Client: My target is FrlR, a DNA-binding transcriptional regulator from Bacillota: MVGIFDDKTFSSISTRLNASGINSYSKVINKSTFNGYSSISSKLNIPKDKEIFSLTRQRLNQNKEIIALEYFYTPKNLFPDIAEYDFSRVSLYDYMQKKNLKPSFFDRKLTIIPASNSLAEMLNVKKNHFVYCFEFIGFSKENQIVEYTKSYIDTSKIKFEYTLTK

The starting nanobody is: QVQLVESGGGLVQAGGSLRLSCAASGFTFSTNPMWWYRQAPGKEREWVAAISSSGSETWYADSVKGRFTISRDNAKNTVYLQMNSLKPEDTAVYYCNVRVMDASLNSQLYWGQGTQVTVSA

The predicted pose of the binder on its target:
Amino acid sequence: MVGIFDDKTFSSISTRLNASGINSYSKVINKSTFNGYSSISSKLNIPKDKEIFSLTRQRLNQNKEIIALEYFYTPKNLFPDIAEYDFSRVSLYDYMQKKNLKPSFFDRKLTIIPASNSLAEMLNVKKNHFVYCFEFIGFSKENQIVEYTKSYIDTSKIKFEYTLTK
Amino acid sequence: QVQLVESGGGLVQAGGSLRLSCAASGFTFSTNPMWWYRQAPGKEREWVAAISSSGSETWYADSVKGRFTISRDNAKNTVYLQMNSLKPEDTAVYYCNVRVMDASLNSQLYWGQGTQVTVSA
Repeated sequence: MVGIFDDKTFSSISTRLNASGINSYSKVINKSTFNGYSSISSKLNIPKDKEIFSLTRQRLNQNKEIIALEYFYTPKNLFPDIAEYDFSRVSLYDYMQKKNLKPSFFDRKLTIIPASNSLAEMLNVKKNHFVYCFEFIGFSKENQIVEYTKSYIDTSKIKFEYTLTK
Repeated sequence: QVQLVESGGGLVQAGGSLRLSCAASGFTFSTNPMWWYRQAPGKEREWVAAISSSGSETWYADSVKGRFTISRDNAKNTVYLQMNSLKPEDTAVYYCNVRVMDASLNSQLYWGQGTQVTVSA
């Protein structure tokens, strides 16, 4: 099943799976708050001393096969109570919408990489199995960056079709 | 080099209209959303409106909703702000704004020089 993602308004793994006709659910692996991680702070356009909330989830199909591993990052000060929610049960974008900070625009990057040992374990695939590495920045109607997301997606379970425009 | 040049500001009486333009260059205009902000004397810059890259979606601050319309012409690399039913409270320098991402998803904000809008009672 193939989806085409050719503008900045289409982003989430749930949305891509729906466009591909795949039923899925999520399992929270980890959530944490940290600062001082320069590459993530740079993508979120915040100073290094500002806290970042991190959410790591697996996406599974109906057969309990792992489809994807998703790392979500957001500036903690935009969502002071975010750590109180269980995002295996609560929609992350519904939560963000209730805060009037749901992303309205996205910039995206898609690459294909061989899975490292640790990534292969998290996806239940063999080392060097090819995965999509899908990254996006989501930002609000007020041009506030509200998320950086990095998803590793099993190429044997989802196809991406991507139209590049100049 | 990214350039944003606003024009169309001026002095107008309350209830009047103005149309602002922002000419853009130095980036791929048609793939980037655009924003209008304003800054009144002694106040912080505030968001006014946003428009998607295609122009199919628009957003407005509550204070201007129903009175202002953002639009764009991707063939002319220009974004517009039509301001109707102007009030003295709309007096400000108006800025257009873009966020430009590099291939590593790092971004930078660019601002125009601004155009003065003055609404007299």

How does it sit?

Consultant: Structures and binding outcomes here are all computed, so they may be mistaken. Numbering is sequential along each chain. The binder's Pro33, Trp35 and Trp59 gather around target Phe105, while its framework Tyr37 and Trp47 hydrogen-bond to the backbone of the target's Lys141–Glu142 loop. In CDR3, Arg99 bonds to target Asn45 and Asn143, and Met101 and Leu105 lie against the strands bearing target Asp107 and Ile137.

Client: What does Pro33Arg + Ser52Asp do?

Consultant: It ranks far lower, with no reliable pose. Binder Pro33 rests against target Lys8 and Phe105, and Ser52 grazes Phe105. Charges may be unwelcome at these spots beside the ring.

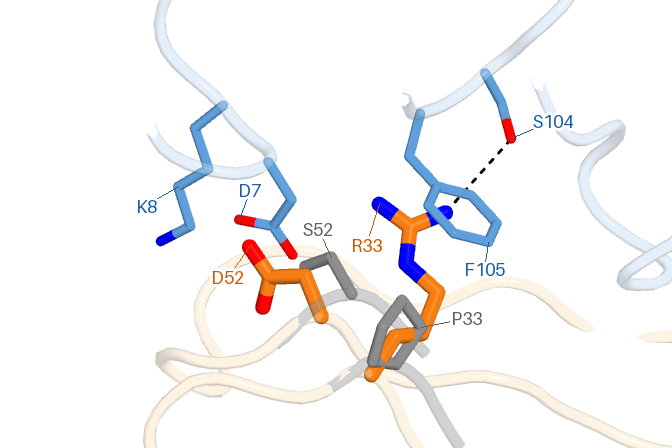
Pro33Arg + Ser52Asp near target Lys8 and Phe105, with old side chains gray, new ones orange and target residues blue. Dashes in these pictures mark polar contacts in a single prediction; only those that persist from model to model count as bonds in the text.

Client: And Pro33Asp + Trp35Tyr + Ile51Trp + Trp59Asp?

Consultant: A much weaker binder is expected, and its placement is uncertain. All four original residues touch target Phe105, Ile51 only lightly, so the variant probably dismantles the ring's nonpolar surroundings.

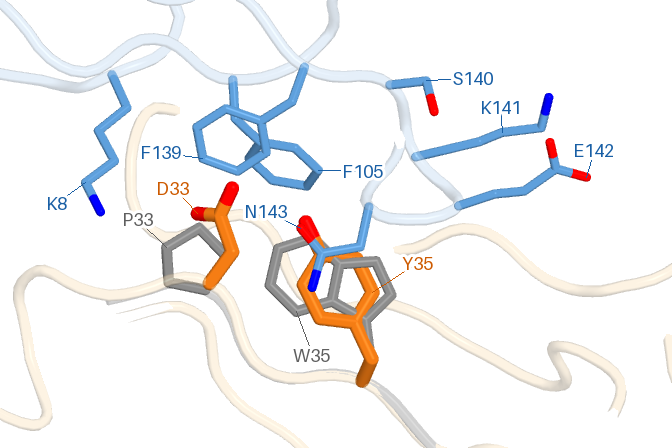
Trp35Tyr + Pro33Asp on the earlier pose, near target Phe105 and Phe139.

Client: What about Pro33Gly + Trp35Leu + Glu57Arg + Arg99Gly?

Consultant: This ranks far lower, without a dependable pose. Binder Glu57 has no steady contact to lose, but leucine cannot reproduce Trp35's hydrogen bond to the target's Lys141 backbone, and glycine lacks Arg99's polar reach. Either could matter.

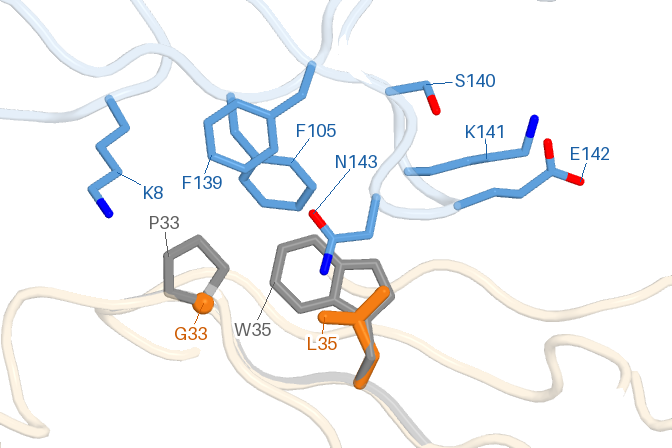
Trp35Leu + Pro33Gly on the earlier pose, near target Phe105 and Lys141.

Client: And Trp35Leu + Arg99Asn?

Consultant: It falls far below the parent sequence and finds no convincing placement. Binder Trp35 spans target Phe105, Phe139 and the Lys141 loop, while Arg99 reaches target Asn45 and Asn143. Both replacements may be too short.

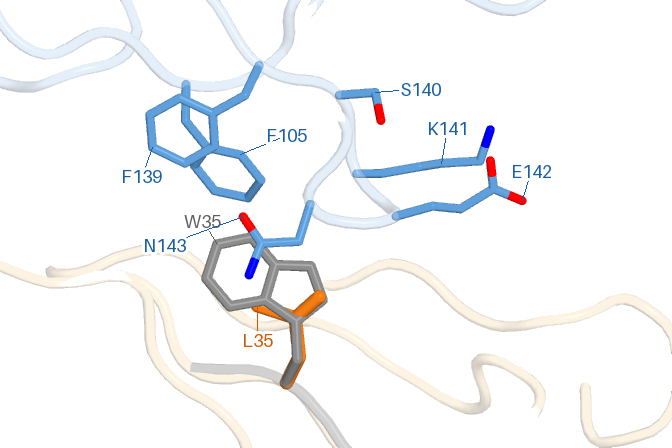
Trp35Leu on the earlier pose, near target Phe105, Phe139 and Lys141.

Client: How does Arg99Asp + Leu105Ile fare?

Consultant: It is expected to bind much more weakly, with no trustworthy pose. Aspartate lacks arginine's hydrogen-bond donors, and isoleucine's earlier branching might disturb binder Leu105's fit between target Lys109 and Ile137.

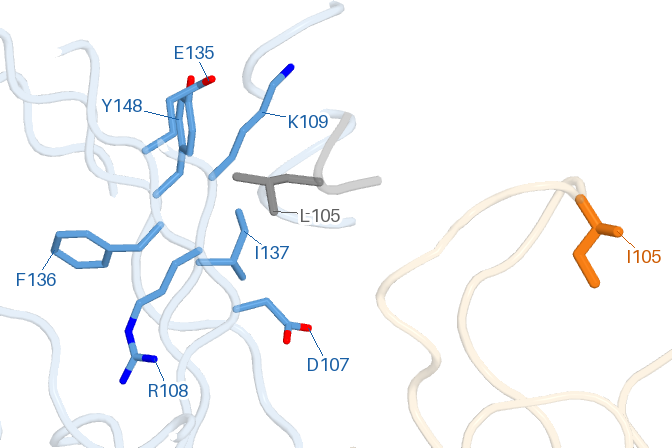
Leu105Ile on the earlier pose, near target Lys109 and Ile137.

Client: What about Asn32Asp + Ser104Asp?

Consultant: That ranks higher and becomes the parent sequence. Binder Asp104 keeps the backbone hydrogen bond to target Lys43 and adds a salt bridge with target Lys109. This may outweigh two losses: binder residue 32's bond to target Lys8, and Met101's contact with target Phe139.

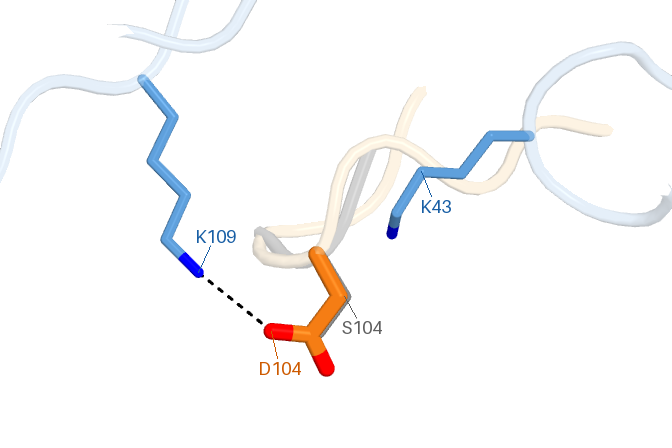
Ser104Asp with target Lys43 and Lys109.

Client: And Ser52Arg + Ser53His + Ser54Asn + Met101Ile?

Consultant: A stronger binder is expected, so all four carry forward. Binder Arg52 reaches the backbone of target Ser104, and Ile101 regains target Phe139. His53 only brushes target Asp6, Asn54 makes no steady contact, and Leu105 loses target Ile137. The new bond and nonpolar contact are plausible contributors, though neither is isolated.

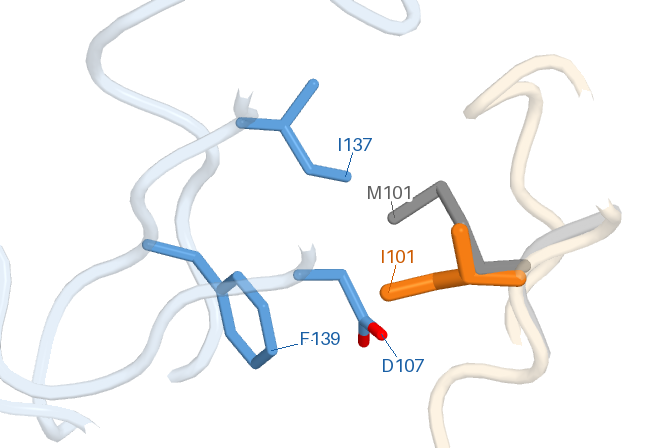
Met101Ile with target Asp107, Ile137 and Phe139.

Client: What happens with Arg52Ser + Asp102Thr?

Consultant: The variant ranks far lower. Binder Ser52 loses the bond to target Ser104, and target Ile137 now touches Leu105 instead of Ile101. This suggests arginine's reach matters, but binder residue 102, without steady contacts in either form, could influence the loop's shape.

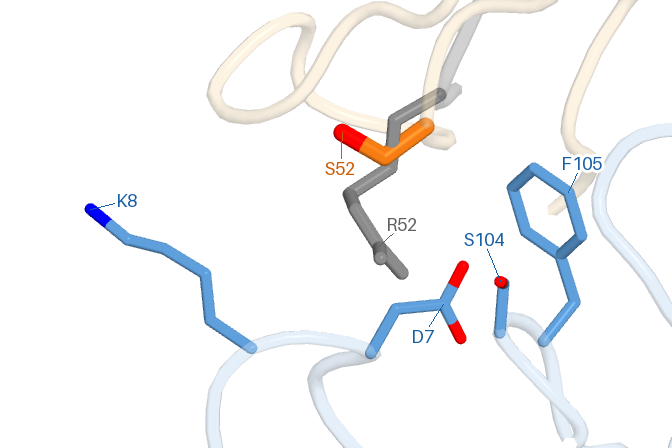
Arg52Ser near target Ser104 and Phe105.

Client: And Pro33Ile + Ile51Phe?

Consultant: It is expected to be a far weaker binder. Both positions lose touch with target Phe105, Trp35 leaves target Phe139, and the framework's bonds to the target's Lys141–Glu142 backbone disappear. The extra bulk may displace the binder.

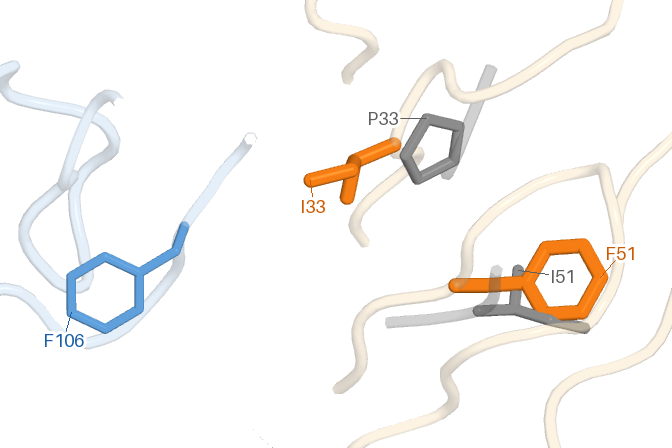
Pro33Ile + Ile51Phe near target Phe106, with the earlier binder laid onto the new pose.

Client: How about Ile101His + Leu105Asp?

Consultant: This ranks much lower, with no reliable placement. Polar groups replace the hydrocarbon covering the target's strands, and binder Asp105 could be repelled by target Asp107 and Glu135.

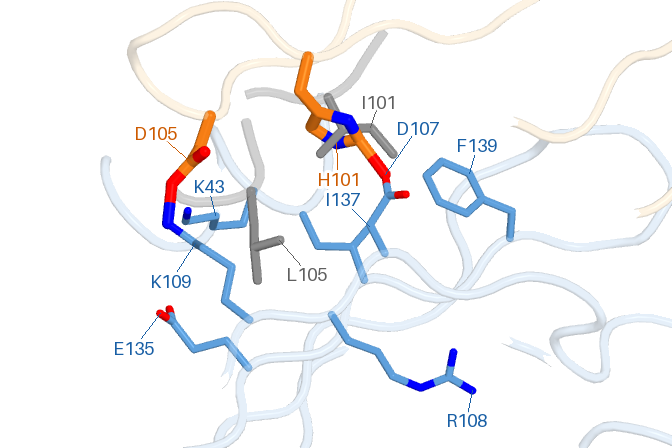
Leu105Asp + Ile101His near target Asp107, Glu135 and Ile137.

Client: And Pro33Ala + His53Gly + Leu105Arg + Ser107Arg?

Consultant: Far weaker binding is expected, and the pose is unresolved. Binder His53 and Ser107 have only glancing contacts. Losing Pro33's ring against target Phe105, or putting arginine beside target Arg108 and Lys109, might be costlier.

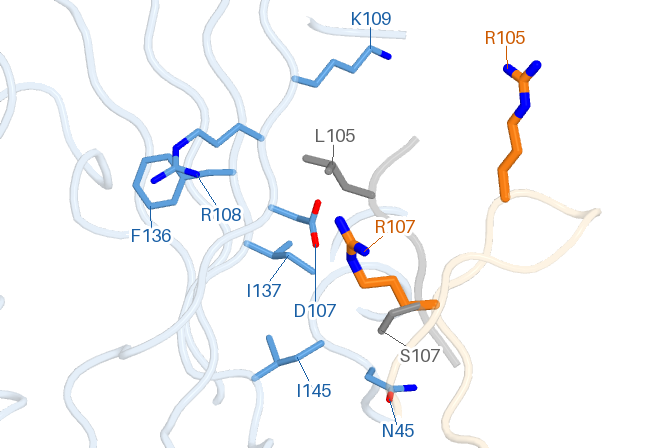
Leu105Arg + Ser107Arg on the earlier pose, near target Asn45, Arg108 and Lys109.

Client: What does Ile101Phe + Asp104Tyr give?

Consultant: It ranks higher, making it the new parent sequence. Binder Phe101 retains target Asp107, Ile137 and Phe139, while Pro33 gains Phe139 and Leu105 recovers Ile137. Binder Tyr104 gives up the salt bridge but keeps the backbone bond to target Lys43. Fuller nonpolar packing probably compensates.

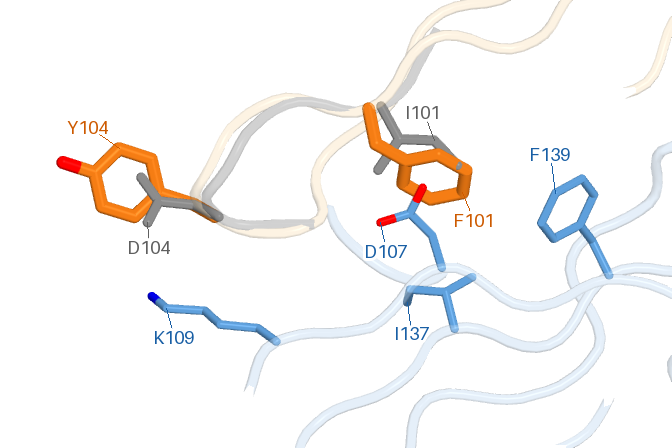
Ile101Phe + Asp104Tyr near target Lys109, Ile137 and Phe139.

Client: And Asp32Asn + Tyr104Gly?

Consultant: It ranks about level, so the parent sequence stays. Binder residue 32 has no steady contact either way, and Gly104 still bonds to target Lys43, although Pro33 loses target Phe139. Tyrosine's ring therefore seems dispensable, which points indirectly to Phe101 for the previous gain.

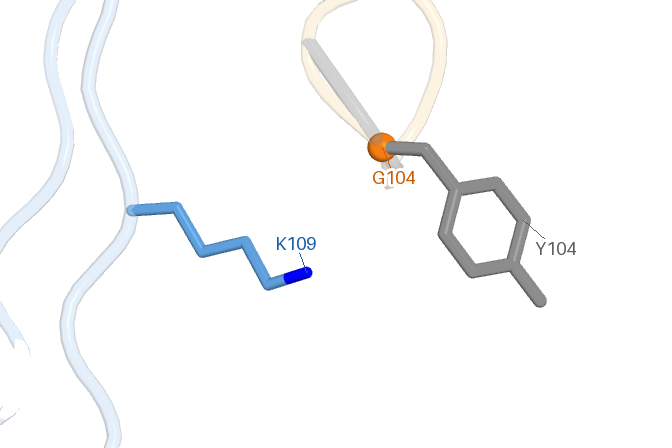
Tyr104Gly beside target Lys109.

Client: What about Pro33Ile + Arg52Asn + Asn106Leu + Leu109Lys?

Consultant: The ranking drops steeply, and no dependable pose emerges. Binder Leu109 merely skims target Asn143, but the others alter Pro33's packing and remove the side chains bonding to target Ser104 and Ser42. The blame cannot be divided.

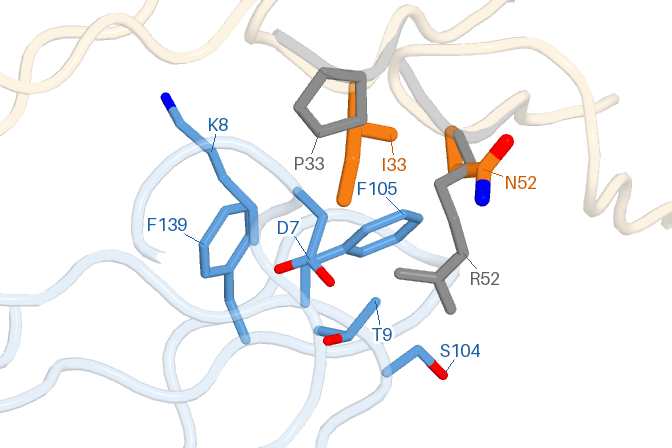
Pro33Ile + Arg52Asn on the earlier pose, near target Ser104, Phe105 and Phe139.

Client: And Thr31His + Asn97Leu + Arg99Lys + Leu105Gly?

Consultant: It is expected to be much weaker, with an uncertain pose. Binder Thr31 has no steady contact. However, leucine cannot make Asn97's bond to target Asn143, lysine lacks Arg99's broad bonding group, and glycine would vacate Leu105's site.

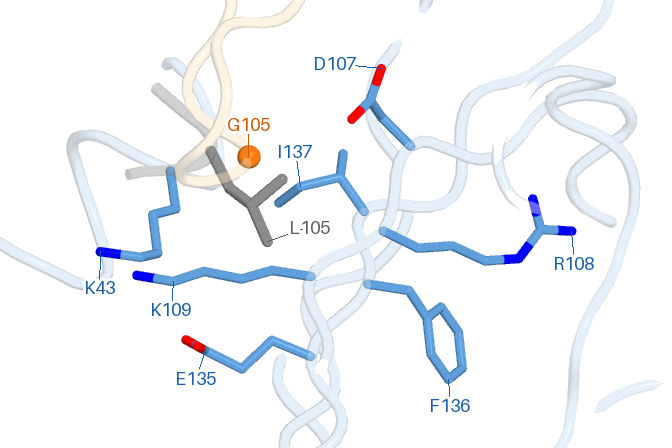
Leu105Gly on the earlier pose, near target Lys109 and Ile137.

Client: How does Phe101Gly + Leu109Tyr do?

Consultant: It ranks far lower. Binder Gly101 makes no steady contact, Pro33 and Trp35 lose target Phe139, and Trp47 loses its bond to target Lys141. Tyr109 only grazes the target. Arg99 gains a salt bridge with target Asp107, apparently too little to offset the lost packing.

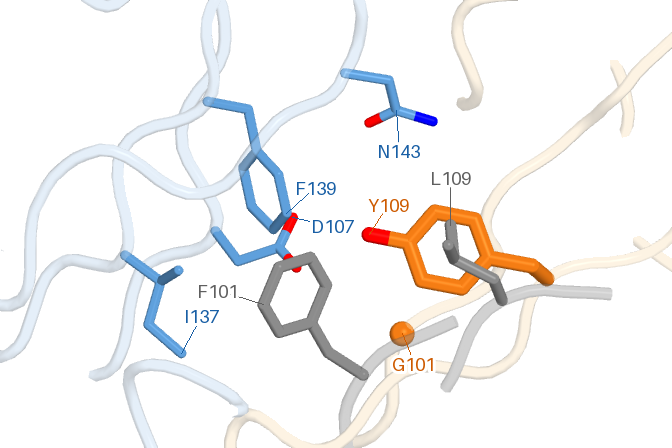
Phe101Gly + Leu109Tyr near target Ile137, Phe139 and Asn143.

Client: Which design comes out best?

Consultant: The one carrying Asn32Asp + Ser52Arg + Ser53His + Ser54Asn + Met101Phe + Ser104Tyr. It ranks far above the start, with a confidently predicted interface in which His53 rests against target Asp7.

Its sequence is: QVQLVESGGGLVQAGGSLRLSCAASGFTFSTDPMWWYRQAPGKEREWVAAIRHNGSETWYADSVKGRFTISRDNAKNTVYLQMNSLKPEDTAVYYCNVRVFDAYLNSQLYWGQGTQVTVSA

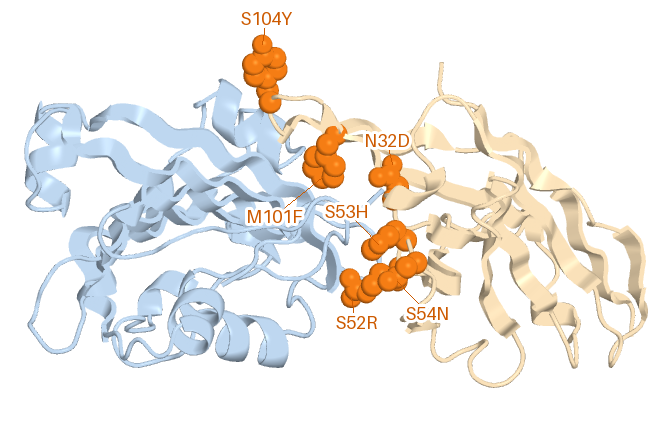
The final complex, with the target pale blue, the binder pale orange and side chains differing from the start as orange spheres.

Client: So what does this target want?

Consultant: The predictions favor nonpolar cover for target Phe105, Ile137 and Phe139, supplied by the binder's Pro33, Trp35, Trp59, Leu105 and a large hydrophobic residue at 101, with phenylalanine in the best design. Around that, they favor hydrogen-bonding side chains: binder Arg52 to the target's Ser104 backbone, Asn97 and Arg99 to target Asn143, Asn106 to target Ser42, and Tyr37 and Trp47 to the target's Lys141–Glu142 backbone. Binder position 104 bonds through its backbone and appears tolerant.

They argue against replacing binder Pro33, shrinking Trp35, Arg52 or Arg99, and putting glycine or polar residues at binder positions 101 and 105. Since every variant combines replacements, these single-position preferences remain inferences.